# Shaping a minibinder against RecG

The target is the ATP-dependent DNA helicase RecG from Tessaracoccus, possibly just one domain of it, and the binder is a helical protein of 69 residues. All structures and binding outcomes here are computed rather than measured.

Target: MNQSLGGRLKRWFLPDPQTVRDPFQGMDATPIASAAPRTRVTIAGRAHGLRTNPDTGWFEAELTDATGTVRIIWMGRGHLECLHEGALMSASGRLAPEGGELVLFNPEFSVLPD

Starting design: SEEDLENLSVEELKEKAIEYAEKIAAKGKEDLVNSKDSQILGDVYALVKSKAPKEEIKEAAKKLIKILQ

This is the structural model for those sequences.
């Protein structure tokens, strides 16, 4: 309903397409399905699968939007106290290809309060 | 050192860049979260994994050397 959305209708209570009603509204996030390796992106969604990889000792999460999932890896840390299962977050960085998947290493990220 | 990078093959350069990045990560400094240095580490991995041109990887590796100093 707002012109600032480039003509796209925004709805809080009936999100069927990518016009999701959440704190990421208005953010210039790239849908994960549209993301390409080596490009710089901002991805926004919910974090799940938080774990410390036993082989590296590095903390990992899966960031999911309406279109897909990107794995996030934080090198040099086994845990992030600011991140919890289901947290709303954004992450920015250069996508890396890995085994047919897309990964962000050490992105700049923000956790939004729920 | 930076001079050591100039004569490396692209594969040797990738190995060195990853080696430097992992050494920095192993120090585990708290300011690596959302920091400029942290983003440089992530960029190195993305460049290496995406087979970026040798010169881009070399420039990223030089940044890592400065962080290690």
């Amino acid at each position: 309903m707002n012109q600032s959305l480039g003509g796209r209708l925004k709805r809080w209570f009936l999100p069927d397409p990518q016009t999701v009603r959440d704190p990421f509204q208005g953010m210039d996030a790239t849908p994960i399905a549209s993301a390409a390796p080596r490009t710089r992106v901002t991805i926004a969604g919910r974090a799940h699968g938080l774990r410390t990889n036993p082989d590296t000792g590095w903390f990992e999460a899966e960031l999911t939007d309406a279109t897909g999932t990107v794995r996030i890896i934080w090198m040099g840390r086994g845990h992030l106290e600011c991140l919890h299962e289901g947290a709303l977050m954004s992450a920015s960085g250069r996508l890396a290809p890995e085994g047919g998947e897309l990964v962000l290493f050490n992105p700049e990220f923000s956790v939004l309060p729920d | 050192s930076e001079e050591d990078l100039e004569n490396l093959s692209v594969e040797e350069l990738k190995e060195k860049a990853i080696e430097y990045a992992e050494k920095i990560a192993a120090k585990g400094k708290e300011d690596l979260v959302n920091s400029k240095d942290s983003q440089i580490l992530g960029d190195v991995y993305a460049l290496v994994k995406s087979k970026a041109p040798k010169e881009e990887i070399k420039e990223a590796a030089k940044k890592l050397i400065k962080i290690l100093q």

The binder lays helix 3 across a surface of strands and loops. From that helix, Leu41 and Tyr45 rest on the target's Met75, with Tyr45 also reaching Phe105. Binder Ala46 covers the target's Arg94 and Ala96, and binder Ser38 hydrogen-bonds to its Asn106. Binder Asp43, Lys49 and Glu56 form salt bridges with the target's Arg40, Glu98 and Arg38, respectively. Helix 2 and the following loop add contacts to the target's Trp58, Met75 and Phe109.

Each step makes substitutions in the parent, the best design so far, and is judged against it.

## Step 1: p.Leu41Phe

Is the p.Leu41Phe version predicted to be a better binder than the parent?

Result: No, a far poorer one. Leucine in helix 3 lies against the target's Met75. Phenylalanine keeps that contact and reaches Asn106, but binder Ser38 loses its backbone hydrogen bond to that asparagine. The rigid ring may fit poorly here, despite new polar contacts elsewhere.

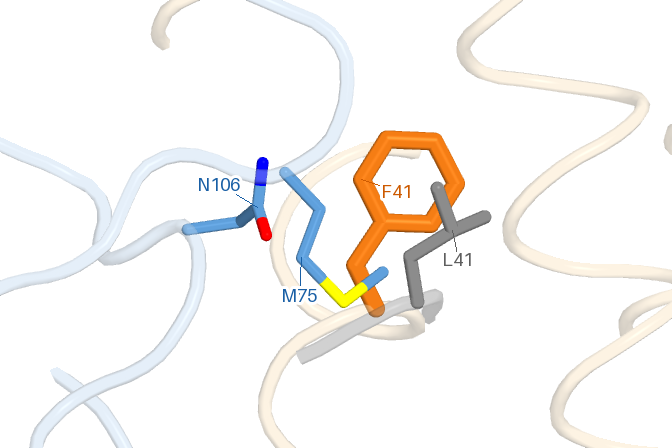
p.Leu41Phe beside the target's Met75 and Asn106, with the old side chain gray, the new one orange and target residues blue. These views use one predicted model apiece and draw its polar contacts as dashes; the text counts only contacts that most of the models share.

## Step 2: p.Gly42Ala

Is predicted binding worse or better with p.Gly42Ala?

Result: Much worse. Glycine in helix 3 only grazes the target's Phe105 and Asn106, whereas alanine presses on both, and binder Ser38 again loses its backbone bond. Alanine usually suits helices, but here even a methyl group probably keeps the helix from settling close.

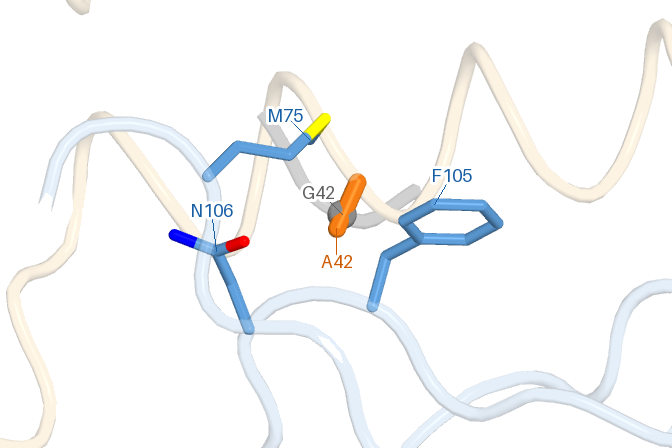
p.Gly42Ala with the target's Met75, Phe105 and Asn106.

## Step 3: p.Gln39Phe

Weaker or stronger in the model: the binder with p.Gln39Phe?

Result: Stronger. Glutamine in helix 3 hardly meets the target's Asn106 and Glu108, while phenylalanine settles on Pro107 and Glu108. Aromatic rings pair well with proline, which plausibly explains the gain. Binder Asp43 also gains a salt bridge to the target's Arg94, while Glu56 loses its own. This design becomes the parent.

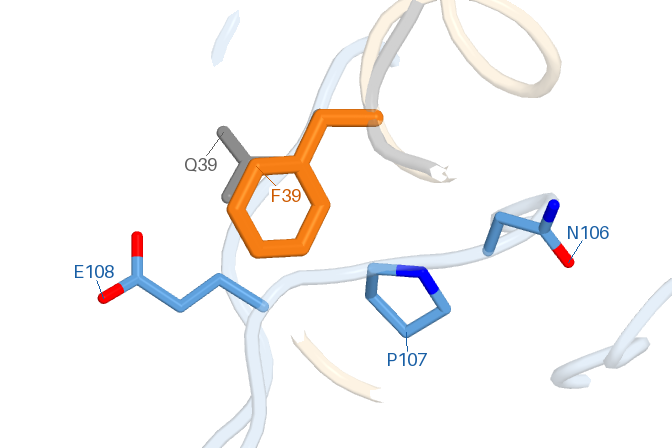
p.Gln39Phe with the target's Asn106, Pro107 and Glu108.

## Step 4: p.Ile65Val

Which way does the computed affinity move with p.Ile65Val?

Result: Nowhere; it stays about level. Neither side chain at this helix 4 position holds a contact with the target, and removing a methyl group seems harmless. The parent stays.

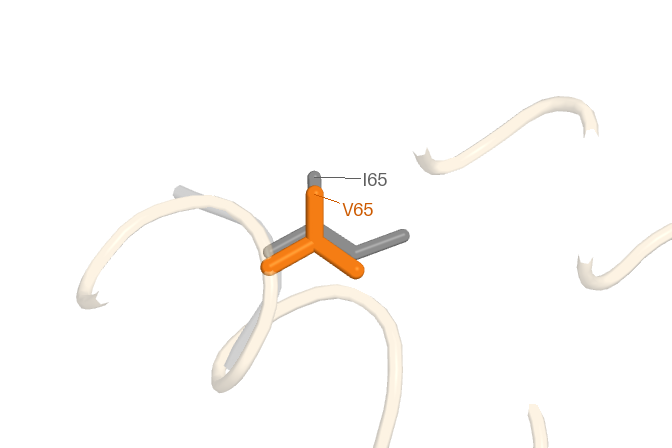
p.Ile65Val, with no target residue near enough to draw.

## Step 5: p.Ser50Tyr

How does modelled binding shift, if at all, with p.Ser50Tyr?

Result: It shifts downward. Serine, in the loop after helix 3, nestles against the target's Arg38 and Pro97. Tyrosine trades Pro97 for packing and a hydrogen bond with Arg94, while binder Ala46 loses the target's Ala96. The larger residue may lift this end of the helix.

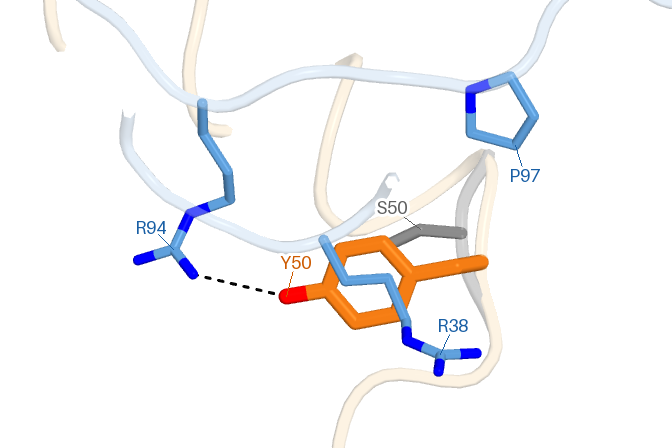
p.Ser50Tyr with the target's Arg38, Arg94 and Pro97.

## Step 6: p.Ala25Ser, p.Leu32Ile and p.Asn34Ile

Are p.Ala25Ser, p.Leu32Ile and p.Asn34Ile together predicted to improve or worsen binding?

Result: They worsen it greatly. In helix 2, serine gives up alanine's packing on the target's Met75. In the following loop, Ile32 loses leucine's faint touch on Met75, and Ile34 cannot make asparagine's hydrogen bond to the backbone of the target's Phe109. All three loosen contacts, so none can be singled out.

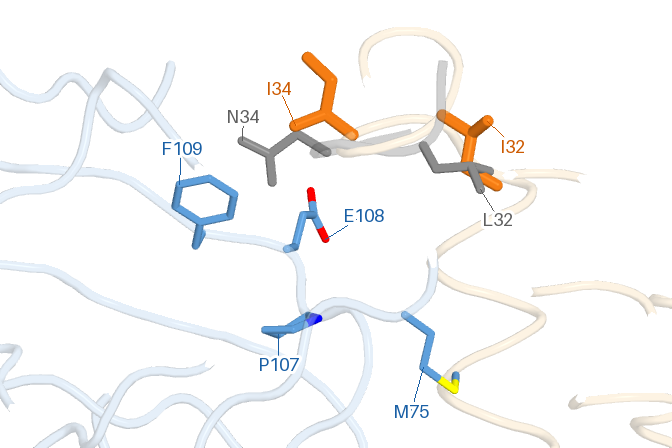
p.Asn34Ile and p.Leu32Ile with the target's Met75, Pro107, Glu108 and Phe109.

## Step 7: p.Ser38Gln

Does p.Ser38Gln give a better predicted binder than the parent?

Result: No, a poorer one. Serine in helix 3 bonds to the target's Asn106 through its backbone. Glutamine still packs and hydrogen-bonds there, but the backbone bond is gone. Holding a long polar side chain in place may be a poor exchange.

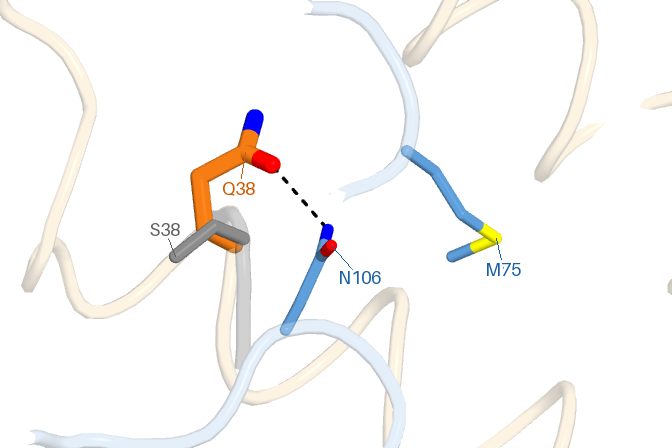
p.Ser38Gln with the target's Met75 and Asn106.

## Step 8: p.Ala52Val

Is modelled binding worse or better with p.Ala52Val?

Result: Worse. This loop alanine brushes the target's Arg38, and valine makes no lasting contact. The salt bridge from binder Asp43 to the target's Arg94 disappears, as does Ser50's packing on Pro97. A branched side chain may bend the loop unfavorably.

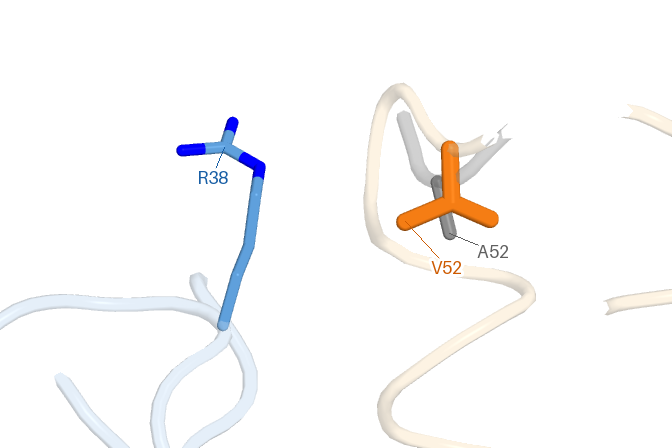
p.Ala52Val with the target's Arg38.

## Step 9: p.Tyr45Met

Is the binder with p.Tyr45Met expected to be weaker or stronger?

Result: Stronger. Both residues reach from helix 3 to the target's Met75 and Phe105, but flexible methionine probably fits this nonpolar patch more comfortably. Binder Lys51 gains a backbone hydrogen bond to the target's Arg38. Binder Ser38 loses its backbone bond to Asn106, so that loss need not sink a design. The substitution is carried forward.

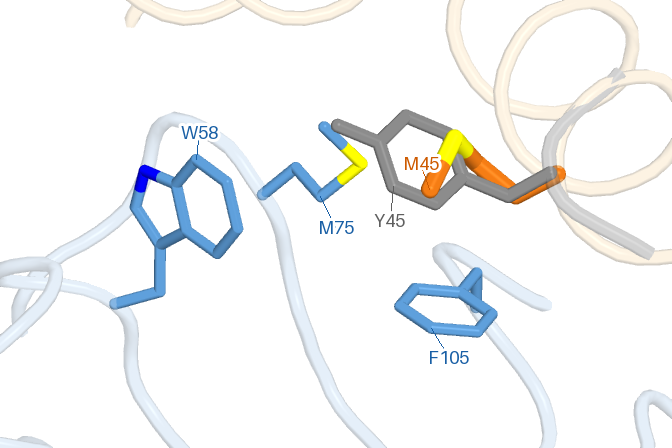
p.Tyr45Met with the target's Trp58, Met75 and Phe105.

## Step 10: p.Leu64Ile

In which direction does predicted affinity move with p.Leu64Ile?

Result: Downward. Neither residue in helix 4 engages the target, yet binder Leu41 loses the target's Met75 and binder Lys51 loses its bond to Arg38. Altered packing within the binder may be reaching the interface.

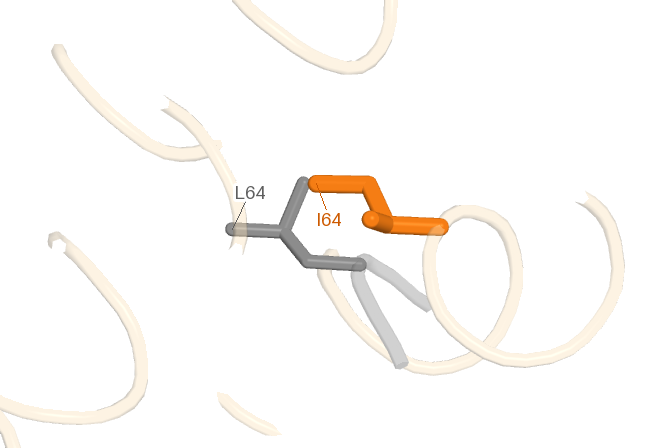
p.Leu64Ile, with no target residue close enough to show.

## Step 11: p.Lys51Met

Does computed binding shift with p.Lys51Met?

Result: It doesn't shift appreciably. This loop position bonds to the target's Arg38 through its backbone, which methionine does as well as lysine. The charge appears dispensable, and the parent stays.

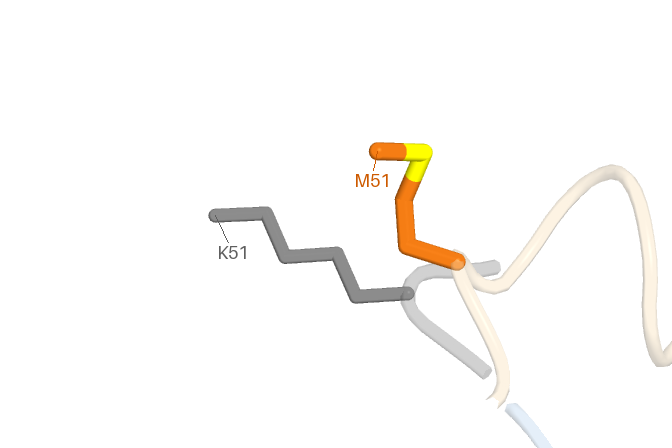
p.Lys51Met, with no target residue drawn.

## Step 12: p.Asn34His, p.Ser50Asp and p.Lys51Trp

Do p.Asn34His, p.Ser50Asp and p.Lys51Trp improve or worsen modelled binding?

Result: They worsen it. All three lie in loops. Histidine still touches the target's Phe109 but drops the hydrogen bond to its backbone. Aspartate adds a salt bridge to the target's Arg38, and tryptophan packs on that arginine in place of the backbone bond. The lost bonds may outweigh the gains, though no one substitution can be blamed.

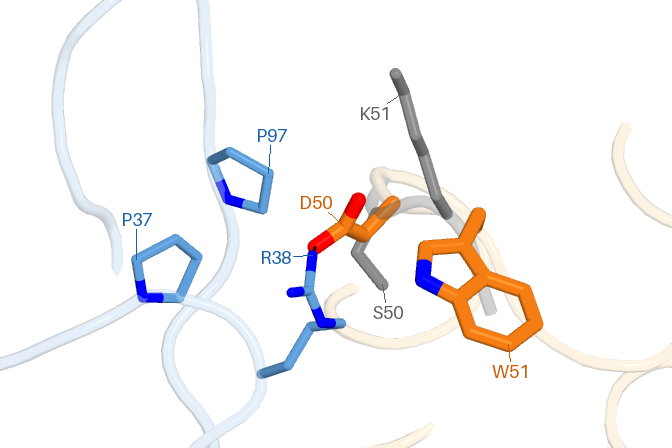
p.Ser50Asp and p.Lys51Trp with the target's Pro37, Arg38 and Pro97.

## Step 13: p.Ala25Lys, p.Lys49Tyr and p.Ala61Lys

With p.Ala25Lys, p.Lys49Tyr and p.Ala61Lys, is the design a better predicted binder?

Result: No, it is on par with the parent. Lys25 leaves alanine's seat on the target's Trp58 and Met75, bonding to the Gly57 backbone and touching Gly76. Tyr49 packs on the target's Glu98 and Phe105 but forfeits the salt bridge, and position 61 remains out of contact. Gains and losses may cancel, and the parent stays.

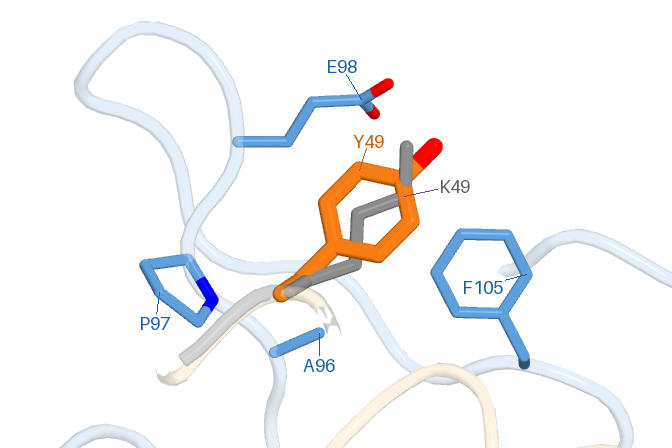
p.Lys49Tyr with the target's Ala96, Pro97, Glu98 and Phe105.

## Step 14: p.Ser38Met, p.Lys51Ser and p.Ile65Val

Is binding expected to be worse or better with p.Ser38Met, p.Lys51Ser and p.Ile65Val?

Result: Better. Met38 restores the backbone hydrogen bond to the target's Asn106, Ser51 keeps the one to Arg38, and Val65 stays clear of the target. Binder Lys29 gains a backbone-to-backbone bond with the target's Gly76 and binder Phe39 reaches Gly93, while Val33 lets go.

The binder seems to have settled slightly differently. Although p.Ile65Val was neutral in an earlier parent, the credit belongs to the set, and all three carry forward.

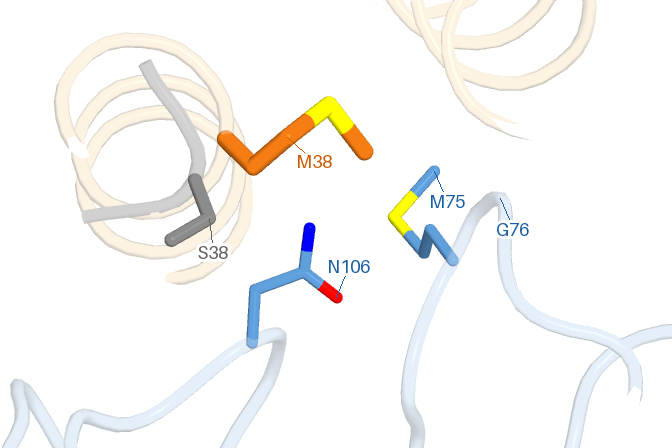
p.Ser38Met with the target's Met75, Gly76 and Asn106.

## Step 15: p.Ala52Arg

Weaker or stronger, as predicted: the binder with p.Ala52Arg?

Result: Weaker. Like alanine, arginine only skims the target's Arg38, but binder Ser51 loses its bond to that residue and Ser50 slips off Pro97. Like charges may repel, although valine's earlier setback suggests that this loop simply prefers a small residue here.

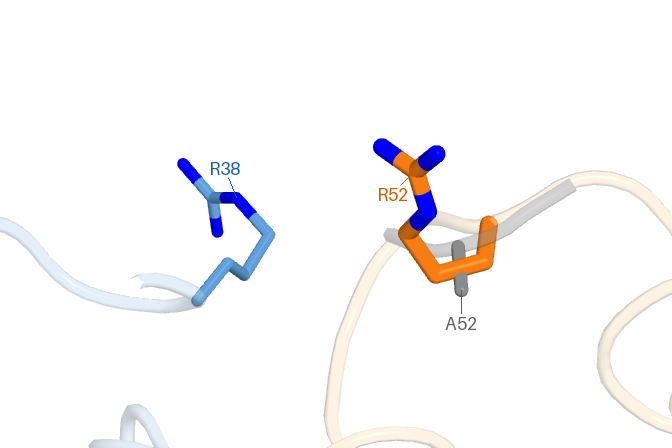
p.Ala52Arg with the target's Arg38.

## Step 16: p.Ala46Phe, p.Ser50Ala and p.Ala52Gly

Where does computed affinity go with p.Ala46Phe, p.Ser50Ala and p.Ala52Gly?

Result: Sharply downward. Phe46 extends alanine's contacts to the target's Arg38 and Leu95, but binder Asp43 and Leu47 stop packing on Arg94. Ala50 keeps only the target's Pro97, and Gly52 remains marginal. The ring could be propping helix 3 off the strands, though the loop changes may also contribute.

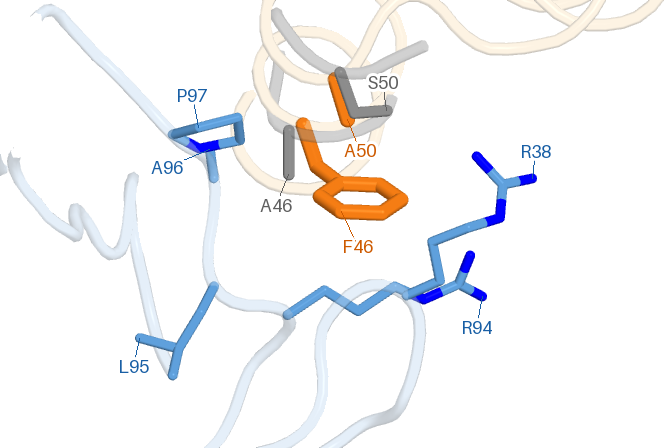
p.Ala46Phe and p.Ser50Ala with the target's Arg38, Arg94, Leu95, Ala96 and Pro97.

## Step 17: p.Ala25Lys

How does predicted binding shift with p.Ala25Lys alone?

Result: It shifts far downward. Lysine again abandons the target's Trp58 and Met75 for Gly57 and Gly76, and binder Lys29 loses its backbone bond to Gly76. The parent in step 13 had no such bond to lose, which, along with the accompanying substitutions, may explain why lysine was tolerated there.

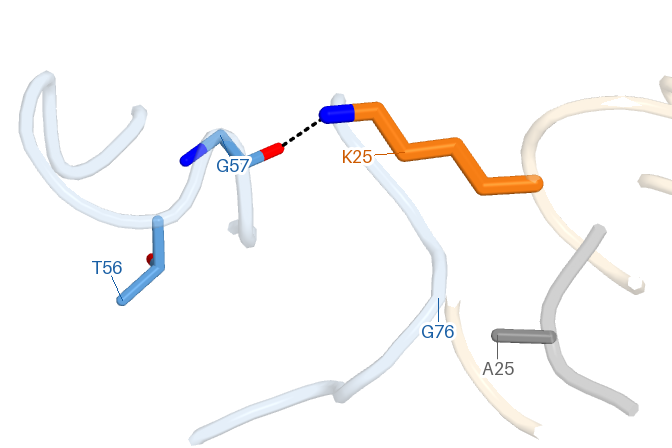
p.Ala25Lys with the target's Thr56, Gly57 and Gly76, the old binder laid onto the new pose.

## Step 18: p.Ala25Phe, p.Leu47Val and p.Lys49Ala

In the model, do p.Ala25Phe, p.Leu47Val and p.Lys49Ala improve or worsen binding?

Result: They worsen it substantially. Phe25 keeps the target's Trp58 and Met75 and adds Gly76, but binder Lys29 and Met38 lose their backbone bonds. In helix 3, Val47 gives up leucine's packing on the target's Arg38 and Arg94, and Ala49 removes the salt bridge to Glu98. Crowding at one end and thinner contact at the other could both matter.

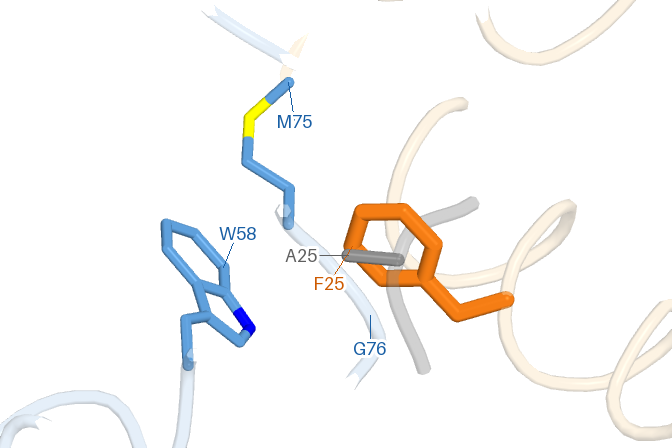
p.Ala25Phe with the target's Trp58, Met75 and Gly76.

## Step 19: p.Leu41Phe, p.Ala52Tyr and p.Glu56Tyr

Do p.Leu41Phe, p.Ala52Tyr and p.Glu56Tyr make a better predicted binder than the parent?

Result: No, a much poorer one. The binder adopts a different pose in which none of the new rings holds a target contact, and leucine's packing on the target's Met75 is lost. Phe41 is a suspect, given step 1, but the tyrosines may share responsibility.

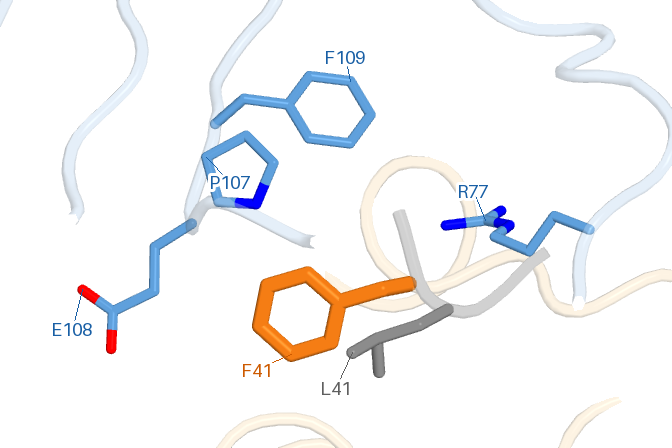
p.Leu41Phe with the target's Arg77, Pro107, Glu108 and Phe109, the old binder laid onto the new pose.

## The final design

The best design comes from step 14 and carries p.Ser38Met, p.Gln39Phe, p.Tyr45Met, p.Lys51Ser and p.Ile65Val. It is predicted to bind far better than the start, with a confidently modelled interface.

Final design: SEEDLENLSVEELKEKAIEYAEKIAAKGKEDLVNSKDMFILGDVMALVKSSAPKEEIKEAAKKLVKILQ

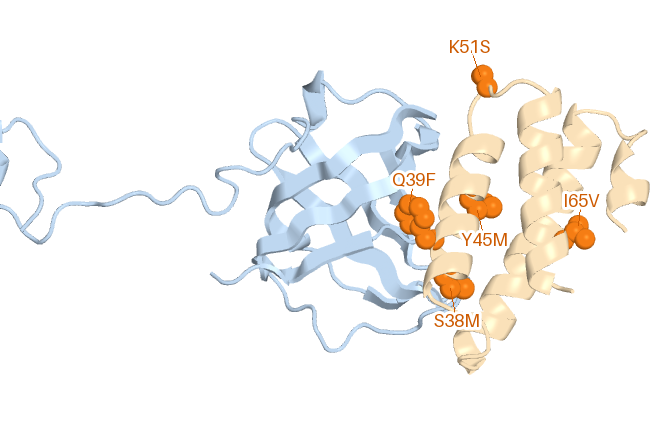
The final complex, with the target pale blue, the binder pale orange and side chains that differ from the start as orange spheres.

## What this target wants

The predictions favor a close-lying helix 3 with well-fitted nonpolar side chains: Phe39 on the target's Pro107, Leu41 and Met45 on its Met75 and Phe105 patch, and Leu47 against its Arg38 and Arg94. The best model also pairs binder Asp43 with the target's Arg40 and Arg94, and binder Lys49 with its Glu98. Backbone hydrogen bonds run from binder positions 29, 38 and 51 to the target's Gly76, Asn106 and Arg38.

Small residues are favored where the proteins draw close: Gly42, Ser50 and Ala52 of the binder, probably Ala25, and less certainly Ala46. The predictions argue against bulk at those positions, phenylalanine at 41, glutamine at 38 and isoleucine at 64, even though that last position lies outside the interface. Added contacts often accompany weaker predicted binding, so the favored substitutions are those that fit without unseating their neighbors.